The target was IscA, an iron-binding protein of Fe-S cluster assembly from Lentzea, and the sequence used may represent just one domain of it.

Target sequence: MLEISSAAASAIDDLTGAGERAGLRIQITAETDAGAALSAAVTEQSGPDDQLIRASTGAKVFIEPAAALYLTDKVLDVRKDVDGKVQFTFHGKV

Starting nanobody (VHH): QVQLVESGGGLVQAGGSLRLSCAASGSISNYFYMGWYRQAPGKQRELVAAIFRSGNAGYADSVKGRFTLSRDNAKNTVYLQMNSLKPEDTAVYYCNVASEGRYWGQGTQVTVSS

In silico complex, binder last:
């Protein structure tokens, strides 16, 4: 099961505001020899087969089923780039 | 522009085995993953197994250890070997290919009787 860091949960809350239906949707957009390429985007509507995960903050993450299988042992985290923009990342559990 | 042809479904006794095939026709050289979903009457469709272009495969917990997904890239075909079948595995099984678009087969019925 994908884990959600506290920083990522806070970032999702900031990006979604008070919307009860809003959350972060994760899906596979490509695959390379090094692994799957994933997107993470704010949405008010999940896919029909998405898995729902709630962070401890109540933030919603909707995961396309194939992405969920790919991310079984991963953590959703966040960093800011040089422009201060939020970038969601995935890394292994320790 | 992609057609998916499933085969291998049928009626089988509990504890038995079936092998499903899904052959893709048309151009899918840049697919992200191929796999199998299933839907039992009155239930939501669920992902059973997926194999990524890298060769990594993932399985739903309910089938892990009993089902094995494999791929023949030269034939654009995935195979689902289903062993130790249970009545709970009874469903229509759908092949799925995800690329720039998502493509679905027509479904093949698997019925497991006790």
């Amino acid at each position: 099961m994908l884990e959600i860091s506290s920083a990522a949960a806070s970032a999702i809350d900031d990006l979604t505001g008070a919307g009860e239906r809003a959350g972060l949707r994760i899906q596979i957009t490509a695959e390379t020899d090094a692994g799957a390429a994933l997107s993470a985007a704010v949405t008010e509507q999940s896919g029909p087969d998405d898995q729902l995960i709630r962070a401890s903050t109540g933030a919603k993450v909707f995961i396309e089923p194939a992405a969920a299988l790919y991310l079984t042992d991963k953590v959703l985290d966040v960093r800011k780039d040089v422009d201060g923009k939020v970038q969601f990342t995935f890394h292994g559990k320790v | 522009q992609v057609q998916l042809v499933e085969s291998g479904g049928g009626l089988v006794q509990a504890g038995g085995s079936l092998r499903l095939s899904c052959a893709a026709s048309g151009s899918i050289s840049n697919y992200f993953y191929m796999g199998w979903y299933r839907q039992a009457p009155g239930k939501q469709r669920e992902l059973v197994a997926a194999i990524f272009r890298s060769g990594n495969a993932g399985y739903a917990d309910s089938v892990k250890g009993r089902f094995t997904l494999s791929r023949d890239n030269a034939k654009n075909t995935v195979y689902l070997q289903m062993n130790s079948l249970k009545p709970e595995d009874t469903a229509v099984y759908y092949c799925n290919v995800a690329s720039e678009g998502r493509y679905w087969g027509q479904g093949t019925q698997v019925t497991v009787s006790s």

The site took in the target's strand residues Q27 through E31 and A36, loop residues D49 and E64, and helical residues P65, A66, L69 and Y70. Numbering runs sequentially along each chain and follows no antibody scheme.

All structures and shifts in binding described here were computed, with none measured. Each trial changed the nanobody and compared it with the parent sequence, the best design up to then. The starting nanobody had no reliably predicted pose.

## Trial 1: R53->K

R53->K swapped one positive side chain for another in CDR2, where no contacts could yet be assigned. The variant scored about level with the parent sequence and was set aside. It still lacked a dependable pose, so it revealed little about this position.

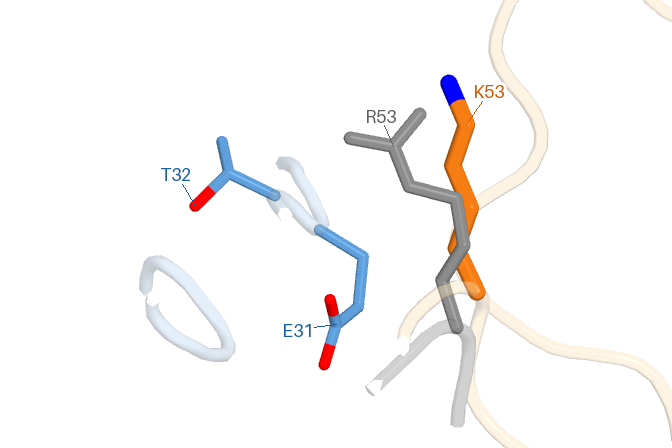
R53->K near the target's E31 and T32, with the old side chain in gray, the new one in orange and target residues in blue. The close-ups each come from a single predicted structure, whose polar contacts are dashed; only those that persist from model to model count as bonds in the text.

## Trial 2: F32->L and A98->R

F32->L in CDR1 was paired with A98->R in CDR3, neither old residue having known contacts. Together they scored above the parent sequence and were carried forward.

A credible pose appeared. L32 rested on the target's I28, T29 and A30, while R98 hydrogen-bonded to the backbone of I28 and formed a salt bridge with E64. Either the nonpolar packing or the polar links could have helped, and the trial did not separate them.

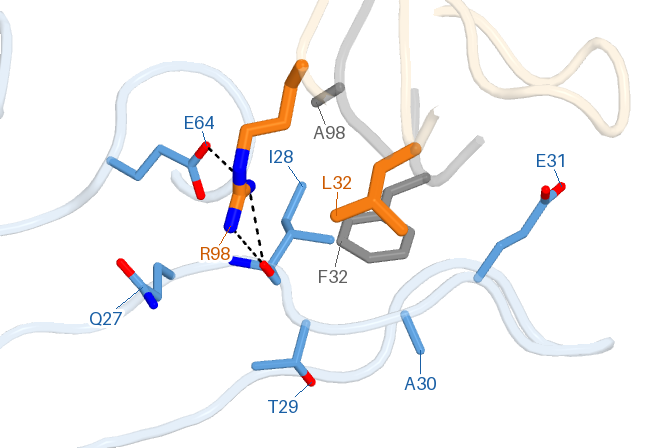
F32->L and A98->R with the target's Q27 through E31 and E64.

## Trial 3: L32->D and R53->S

L32->D replaced the leucine lying on the target's I28, T29 and A30, and R53->S shortened a residue that only grazed E31. The pair scored far below the parent sequence, and no convincing pose remained. Aspartate is costly to strip of water and would probably suit that largely nonpolar patch poorly, though the serine may have contributed too.

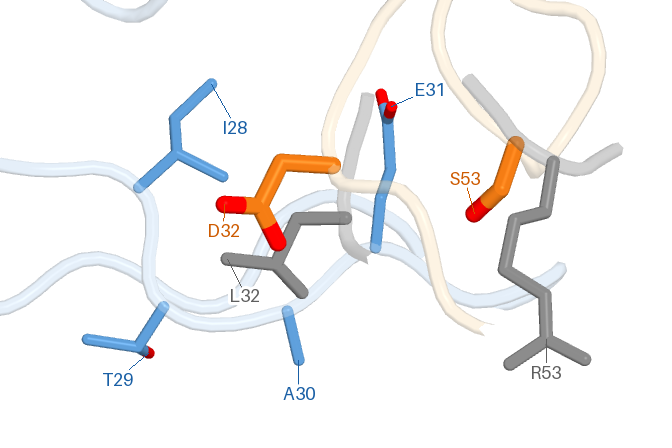
L32->D and R53->S beside the target's I28, T29, A30 and E31.

## Trial 4: F52->H

In CDR2, F52 packed against the target's I28, E31 and Y70. With F52->H, the design scored far below the parent sequence and could no longer be placed with confidence. Histidine keeps an aromatic ring but adds two polar nitrogens, so the likely lesson was that this spot needed a greasier side chain.

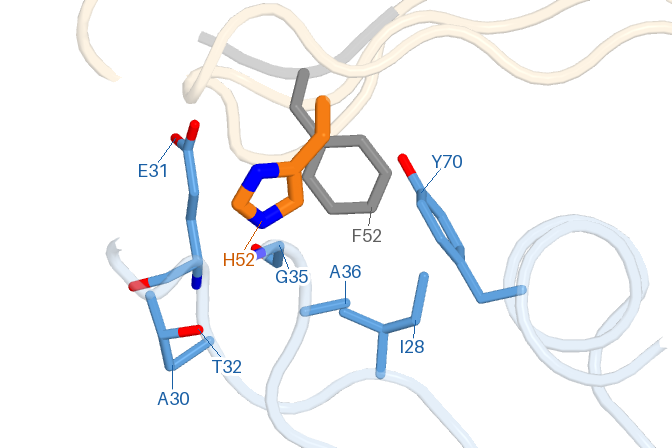
F52->H laid onto the earlier design's pose, among target residues including I28, E31, A36 and Y70.

## Trial 5: F52->L

F52->L put an aliphatic side chain in place of the same ring on the target's I28, E31 and Y70. This version scored above the parent sequence and succeeded it.

L52 packed on the target's E31, A36 and Y70. Elsewhere, the nanobody's L47 reached A66, its N56 gained a backbone hydrogen bond to Y70, and its R98 bonded to Q27, although its L32 let go of I28. A smaller residue that was still hydrophobic may have allowed the surrounding surface to settle closer.

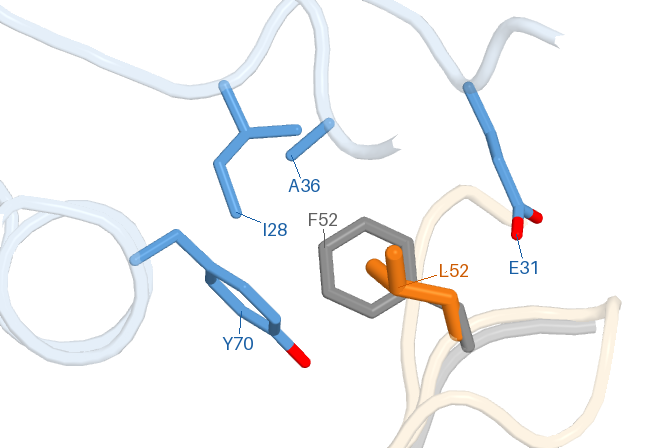
F52->L with the target's I28, E31, A36 and Y70.

## Trial 6: Y59->W

Y59->W enlarged a CDR2 residue that just brushed the target's L69. The result scored below the parent sequence. Tryptophan also only skimmed L69, so the bigger ring bought no extra packing, but the contacts did not explain the decline.

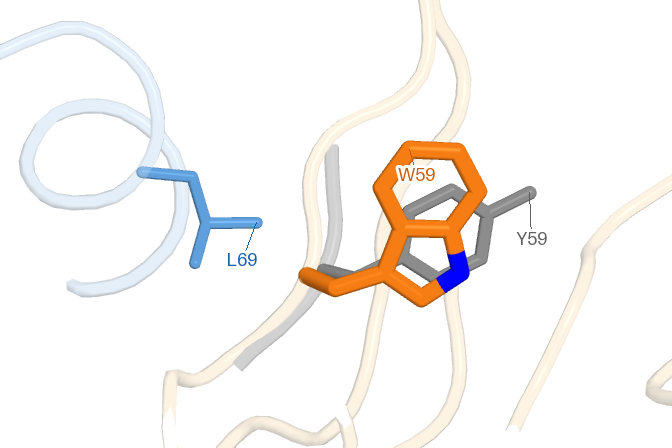
Y59->W next to the target's L69.

## Trial 7: A50->G and R102->Y

A50->G removed a CDR2 methyl group in faint contact with the target's A66, L69 and Y70. R102->Y replaced a CDR3 arginine that formed a salt bridge with E64. The combination scored below the parent sequence.

The pose shifted. G50 grazed only L69, while Y102 packed on the target's E64, P65 and A66 and bonded to the A66 backbone. Other contacts formed as well, but the nanobody's L32 lost T29, and its Y33 lost both its packing on I28 and its bond to E64. The new contacts apparently did not make up for the disturbance to CDR1.

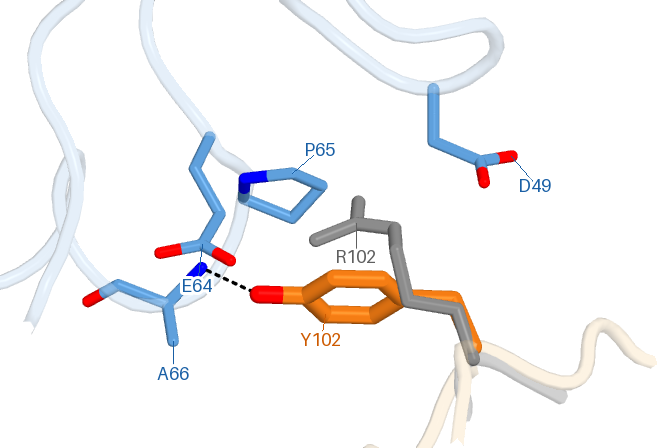
R102->Y with the old binder laid onto the new pose, near the target's D49, E64, P65 and A66.

## Trial 8: L52->K and R98->Y

L52->K brought a charge to the position touching the target's E31, A36 and Y70. R98->Y removed the arginine linked to Q27, the I28 backbone and E64. This design scored far below the parent sequence, with no trustworthy pose. Lysine in a hydrophobic position was a plausible cause, even with E31 nearby, but the tyrosine could not be ruled out.

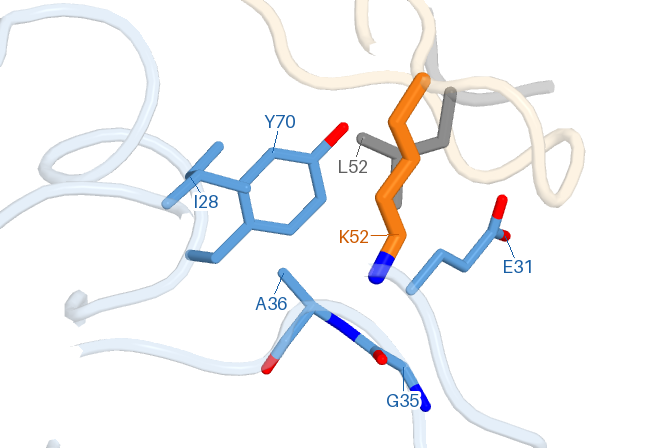
L52->K laid onto the earlier design's pose, with the target's I28, E31, G35, A36 and Y70.

## Trial 9: L32->Q

L32 now lay against the target's T29 and A30, and L32->Q gave it a polar, uncharged tip. Glutamine scored below the parent sequence. It packed on I28 and T29, while the nanobody's framework residue Y37 lost its contact with the target's P65. An amide with no hydrogen-bond partner on the target was probably a poor substitute for leucine's nonpolar branch.

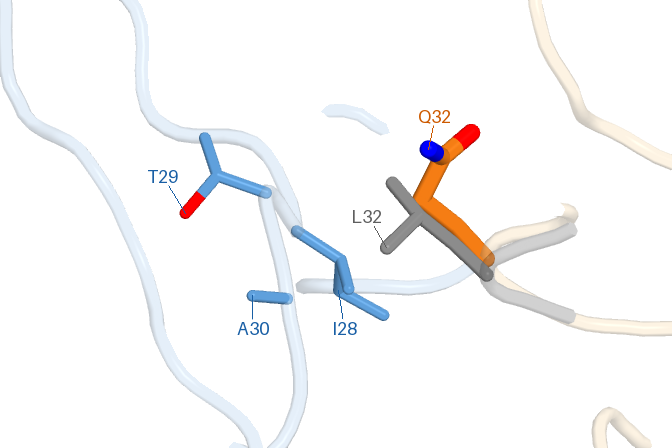
L32->Q against the target's I28, T29 and A30.

## Trial 10: R98->K

R98->K kept the positive charge of a residue that bonded to the target's Q27 and I28 backbone and paired with E64. The variant scored roughly even with the parent sequence and was not adopted. K98 made only glancing contact with E64, which suggested that arginine's impressive network added little to the predicted binding.

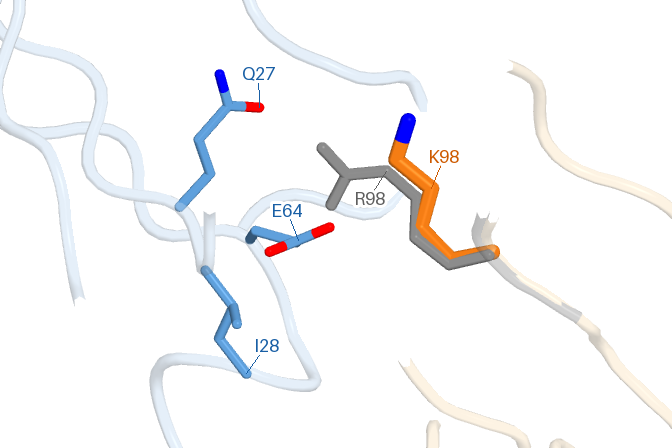
R98->K with the target's Q27, I28 and E64.

## Trial 11: Y33->R

Y33, in CDR1, packed on the target's I28, E64 and A66 and hydrogen-bonded to E64. Y33->R scored far below the parent sequence, leaving the pose unresolved. Although arginine could in principle pair with E64, covering the nonpolar I28 and A66 seemed to matter more.

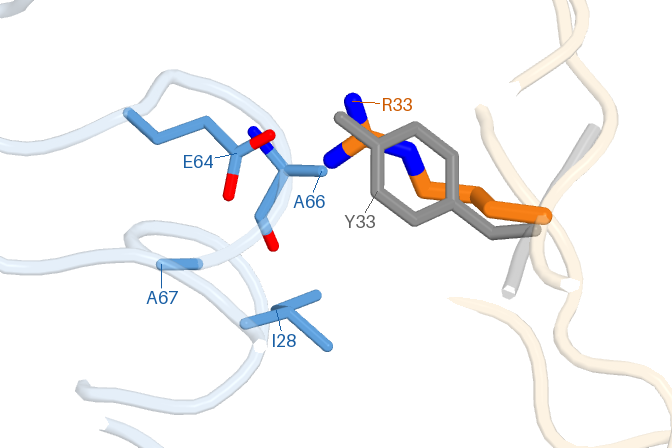
Y33->R laid onto the earlier design's pose, near the target's I28, E64, A66 and A67.

## Trial 12: R98->E

R98->E reversed the charge of the arginine that met the target's Q27, I28 and E64. The design scored about the same as the parent sequence, which stayed in place. E98 sat close to the like-charged E64 with no evident penalty. Water may have screened the charges, which would also explain why the salt bridge counted for so little.

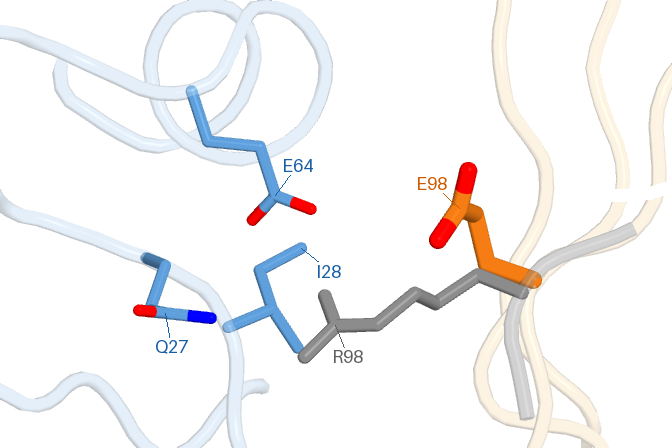
R98->E with the target's Q27, I28 and E64.

## Trial 13: L32->K

L32->K placed a long, positive side chain where leucine touched the target's T29 and A30. It scored below the parent sequence. K32 held on to T29 alone. As with glutamine, a polar-tipped chain seemed to cover this stretch of strand less well than leucine did.

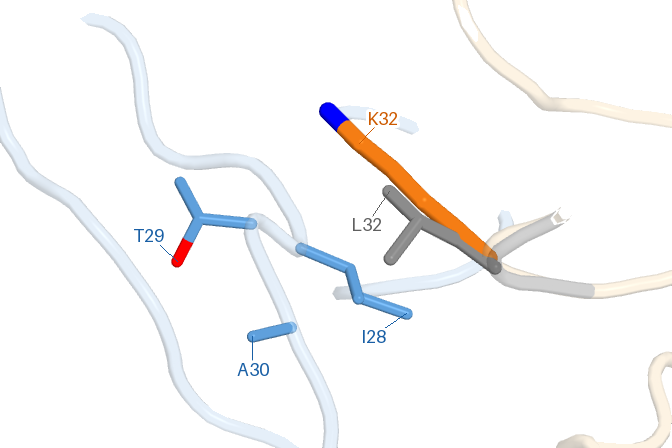
L32->K beside the target's I28, T29 and A30.

## Trial 14: Y33->E and L52->I

Y33->E put an acid in place of the ring on the target's I28, E64 and A66. L52->I moved the branch point of the side chain on E31, A36 and Y70. The two together scored far below the parent sequence and yielded no reliable pose. Glutamate beside nonpolar residues and another acid was the likelier culprit, but isoleucine was never tested alone at position 52.

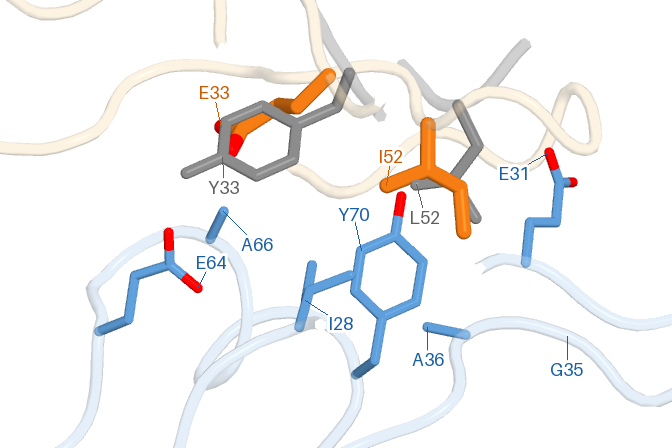
Y33->E and L52->I laid onto the earlier design's pose, with target residues including I28, E31, A36, E64, A66 and Y70.

## Trial 15: R102->K

R102 formed a salt bridge with the target's E64, and R102->K preserved its charge. Lysine scored on a par with the parent sequence and was not kept. It hardly reached E64, so this second salt bridge to the same glutamate also looked dispensable.

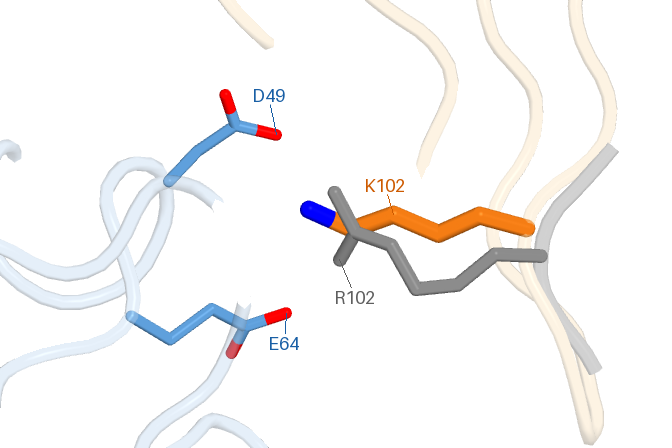
R102->K near the target's D49 and E64.

## Trial 16: Y33->D

Y33->D exchanged the tyrosine on the target's I28, E64 and A66 for a short acid. The variant scored far below the parent sequence, and its placement became uncertain. With both charges now disfavored here, lost hydrophobic cover offered a better common explanation than repulsion from E64.

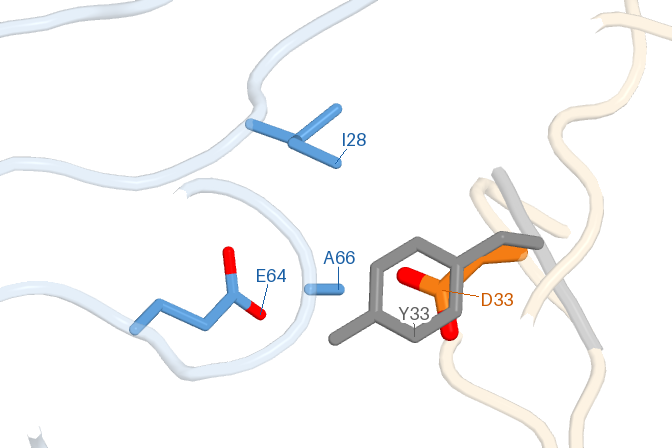
Y33->D laid onto the earlier design's pose, with the target's I28, E64 and A66.

## Trial 17: L52->P and G58->T

L52->P replaced the leucine on the target's E31, A36 and Y70, while G58->T added a side chain to a CDR2 glycine with a backbone hydrogen bond to Y70. The pair scored far below the parent sequence, without a well-defined pose. Proline restricts the backbone and lacks leucine's reach, so it may have distorted CDR2, though threonine's share was unknown.

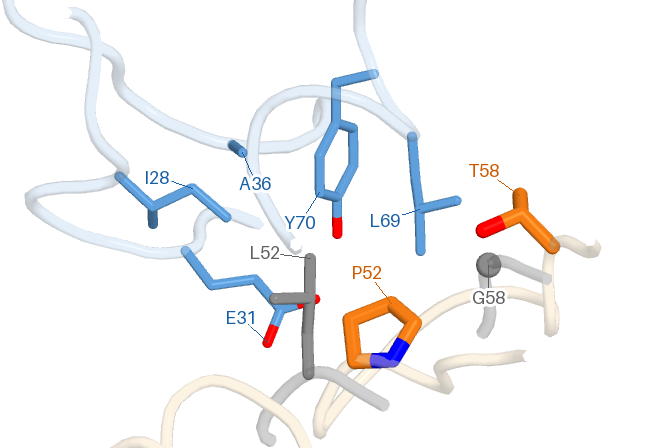
L52->P and G58->T with the target's I28, E31, A36, L69 and Y70.

## Trial 18: Y33->I

Y33->I removed both the ring that packed on the target's I28, E64 and A66 and the hydroxyl that bonded to E64. Isoleucine scored above the parent sequence and was carried forward.

I33 packed on just the nonpolar pair, I28 and A66. The nanobody's L32 regained I28, its A50 settled on A66, and its R98 packed on E64 while losing the bond to Q27. A compact hydrophobic residue apparently supplied what this position needed, with no hydrogen bond required.

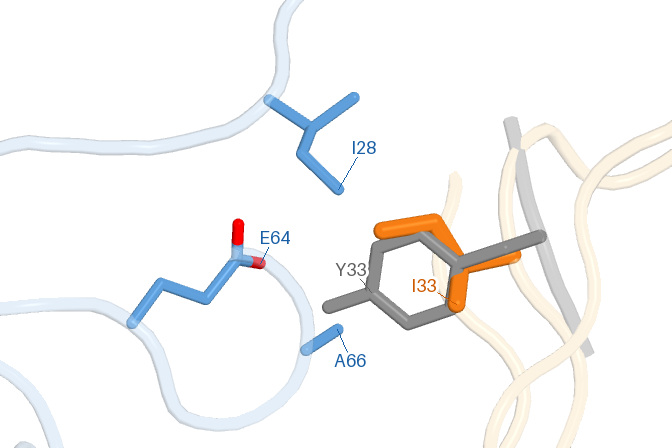
Y33->I against the target's I28, E64 and A66.

## Trial 19: G58->L and R102->S

G58->L added bulk to the glycine with a backbone bond to the target's Y70. R102->S shortened an arginine that by now packed on the target's P48, bonded to its backbone and formed a salt bridge with D49. The variant scored above the parent sequence and took its place.

L58 packed on the target's L69 and Y70, whereas S102 made no lasting contact. The nanobody's A50 lost its contacts with A66 and Y70, and its L52 lost A36. New hydrophobic cover on the helix was a plausible source of the gain, but neither change was tested alone.

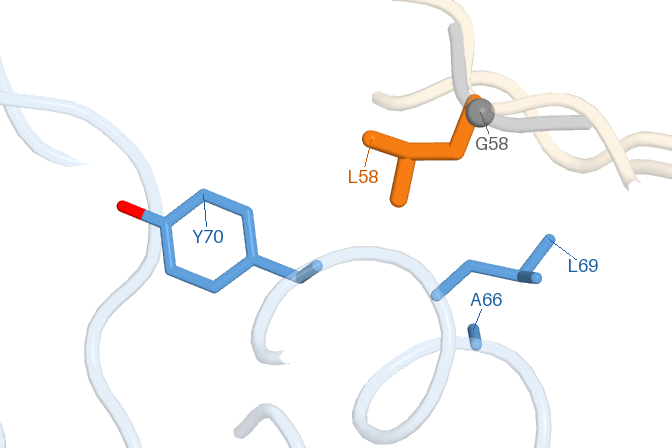
G58->L with the target's A66, L69 and Y70.

## What the target wanted

The best design combined F32->L, Y33->I, F52->L, G58->L, A98->R and R102->S. It scored far above the start and had a confidently predicted interface.

Final sequence: QVQLVESGGGLVQAGGSLRLSCAASGSISNYLIMGWYRQAPGKQRELVAAILRSGNALYADSVKGRFTLSRDNAKNTVYLQMNSLKPEDTAVYYCNVRSEGSYWGQGTQVTVSS

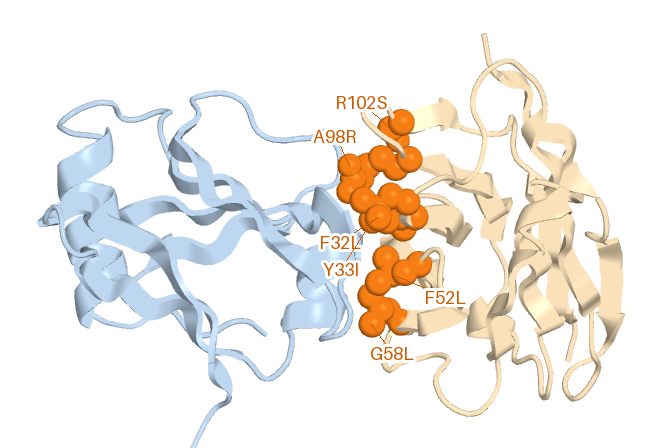
The whole final complex, with the target in pale blue, the nanobody in pale orange and side chains that differ from the start as orange spheres.

The predictions favored aliphatic side chains across the target's strand and helix. The nanobody's L32 covered I28 through A30, its I33 bridged I28 and A66, and its L52 lay against E31. Its L58 covered L69 and Y70, although that choice rested on a paired change.

Unchanged residues completed the interface. From the framework, L47 packed on the target's P65, A66 and L69, Y37 touched D49 and P65, and R45 paired with D49. In CDR2, R53 and S54 hydrogen-bonded to E31.

Charge pairing with the target's E64 appeared to matter little, since position 98 tolerated lysine and even glutamate, and position 102 needed no arginine. The predictions argued against polar or charged residues at 32, either charge at 33, histidine at 52 and tryptophan at 59. Despite the acids around this site, they favored medium-sized hydrophobic residues at 32, 33 and 52.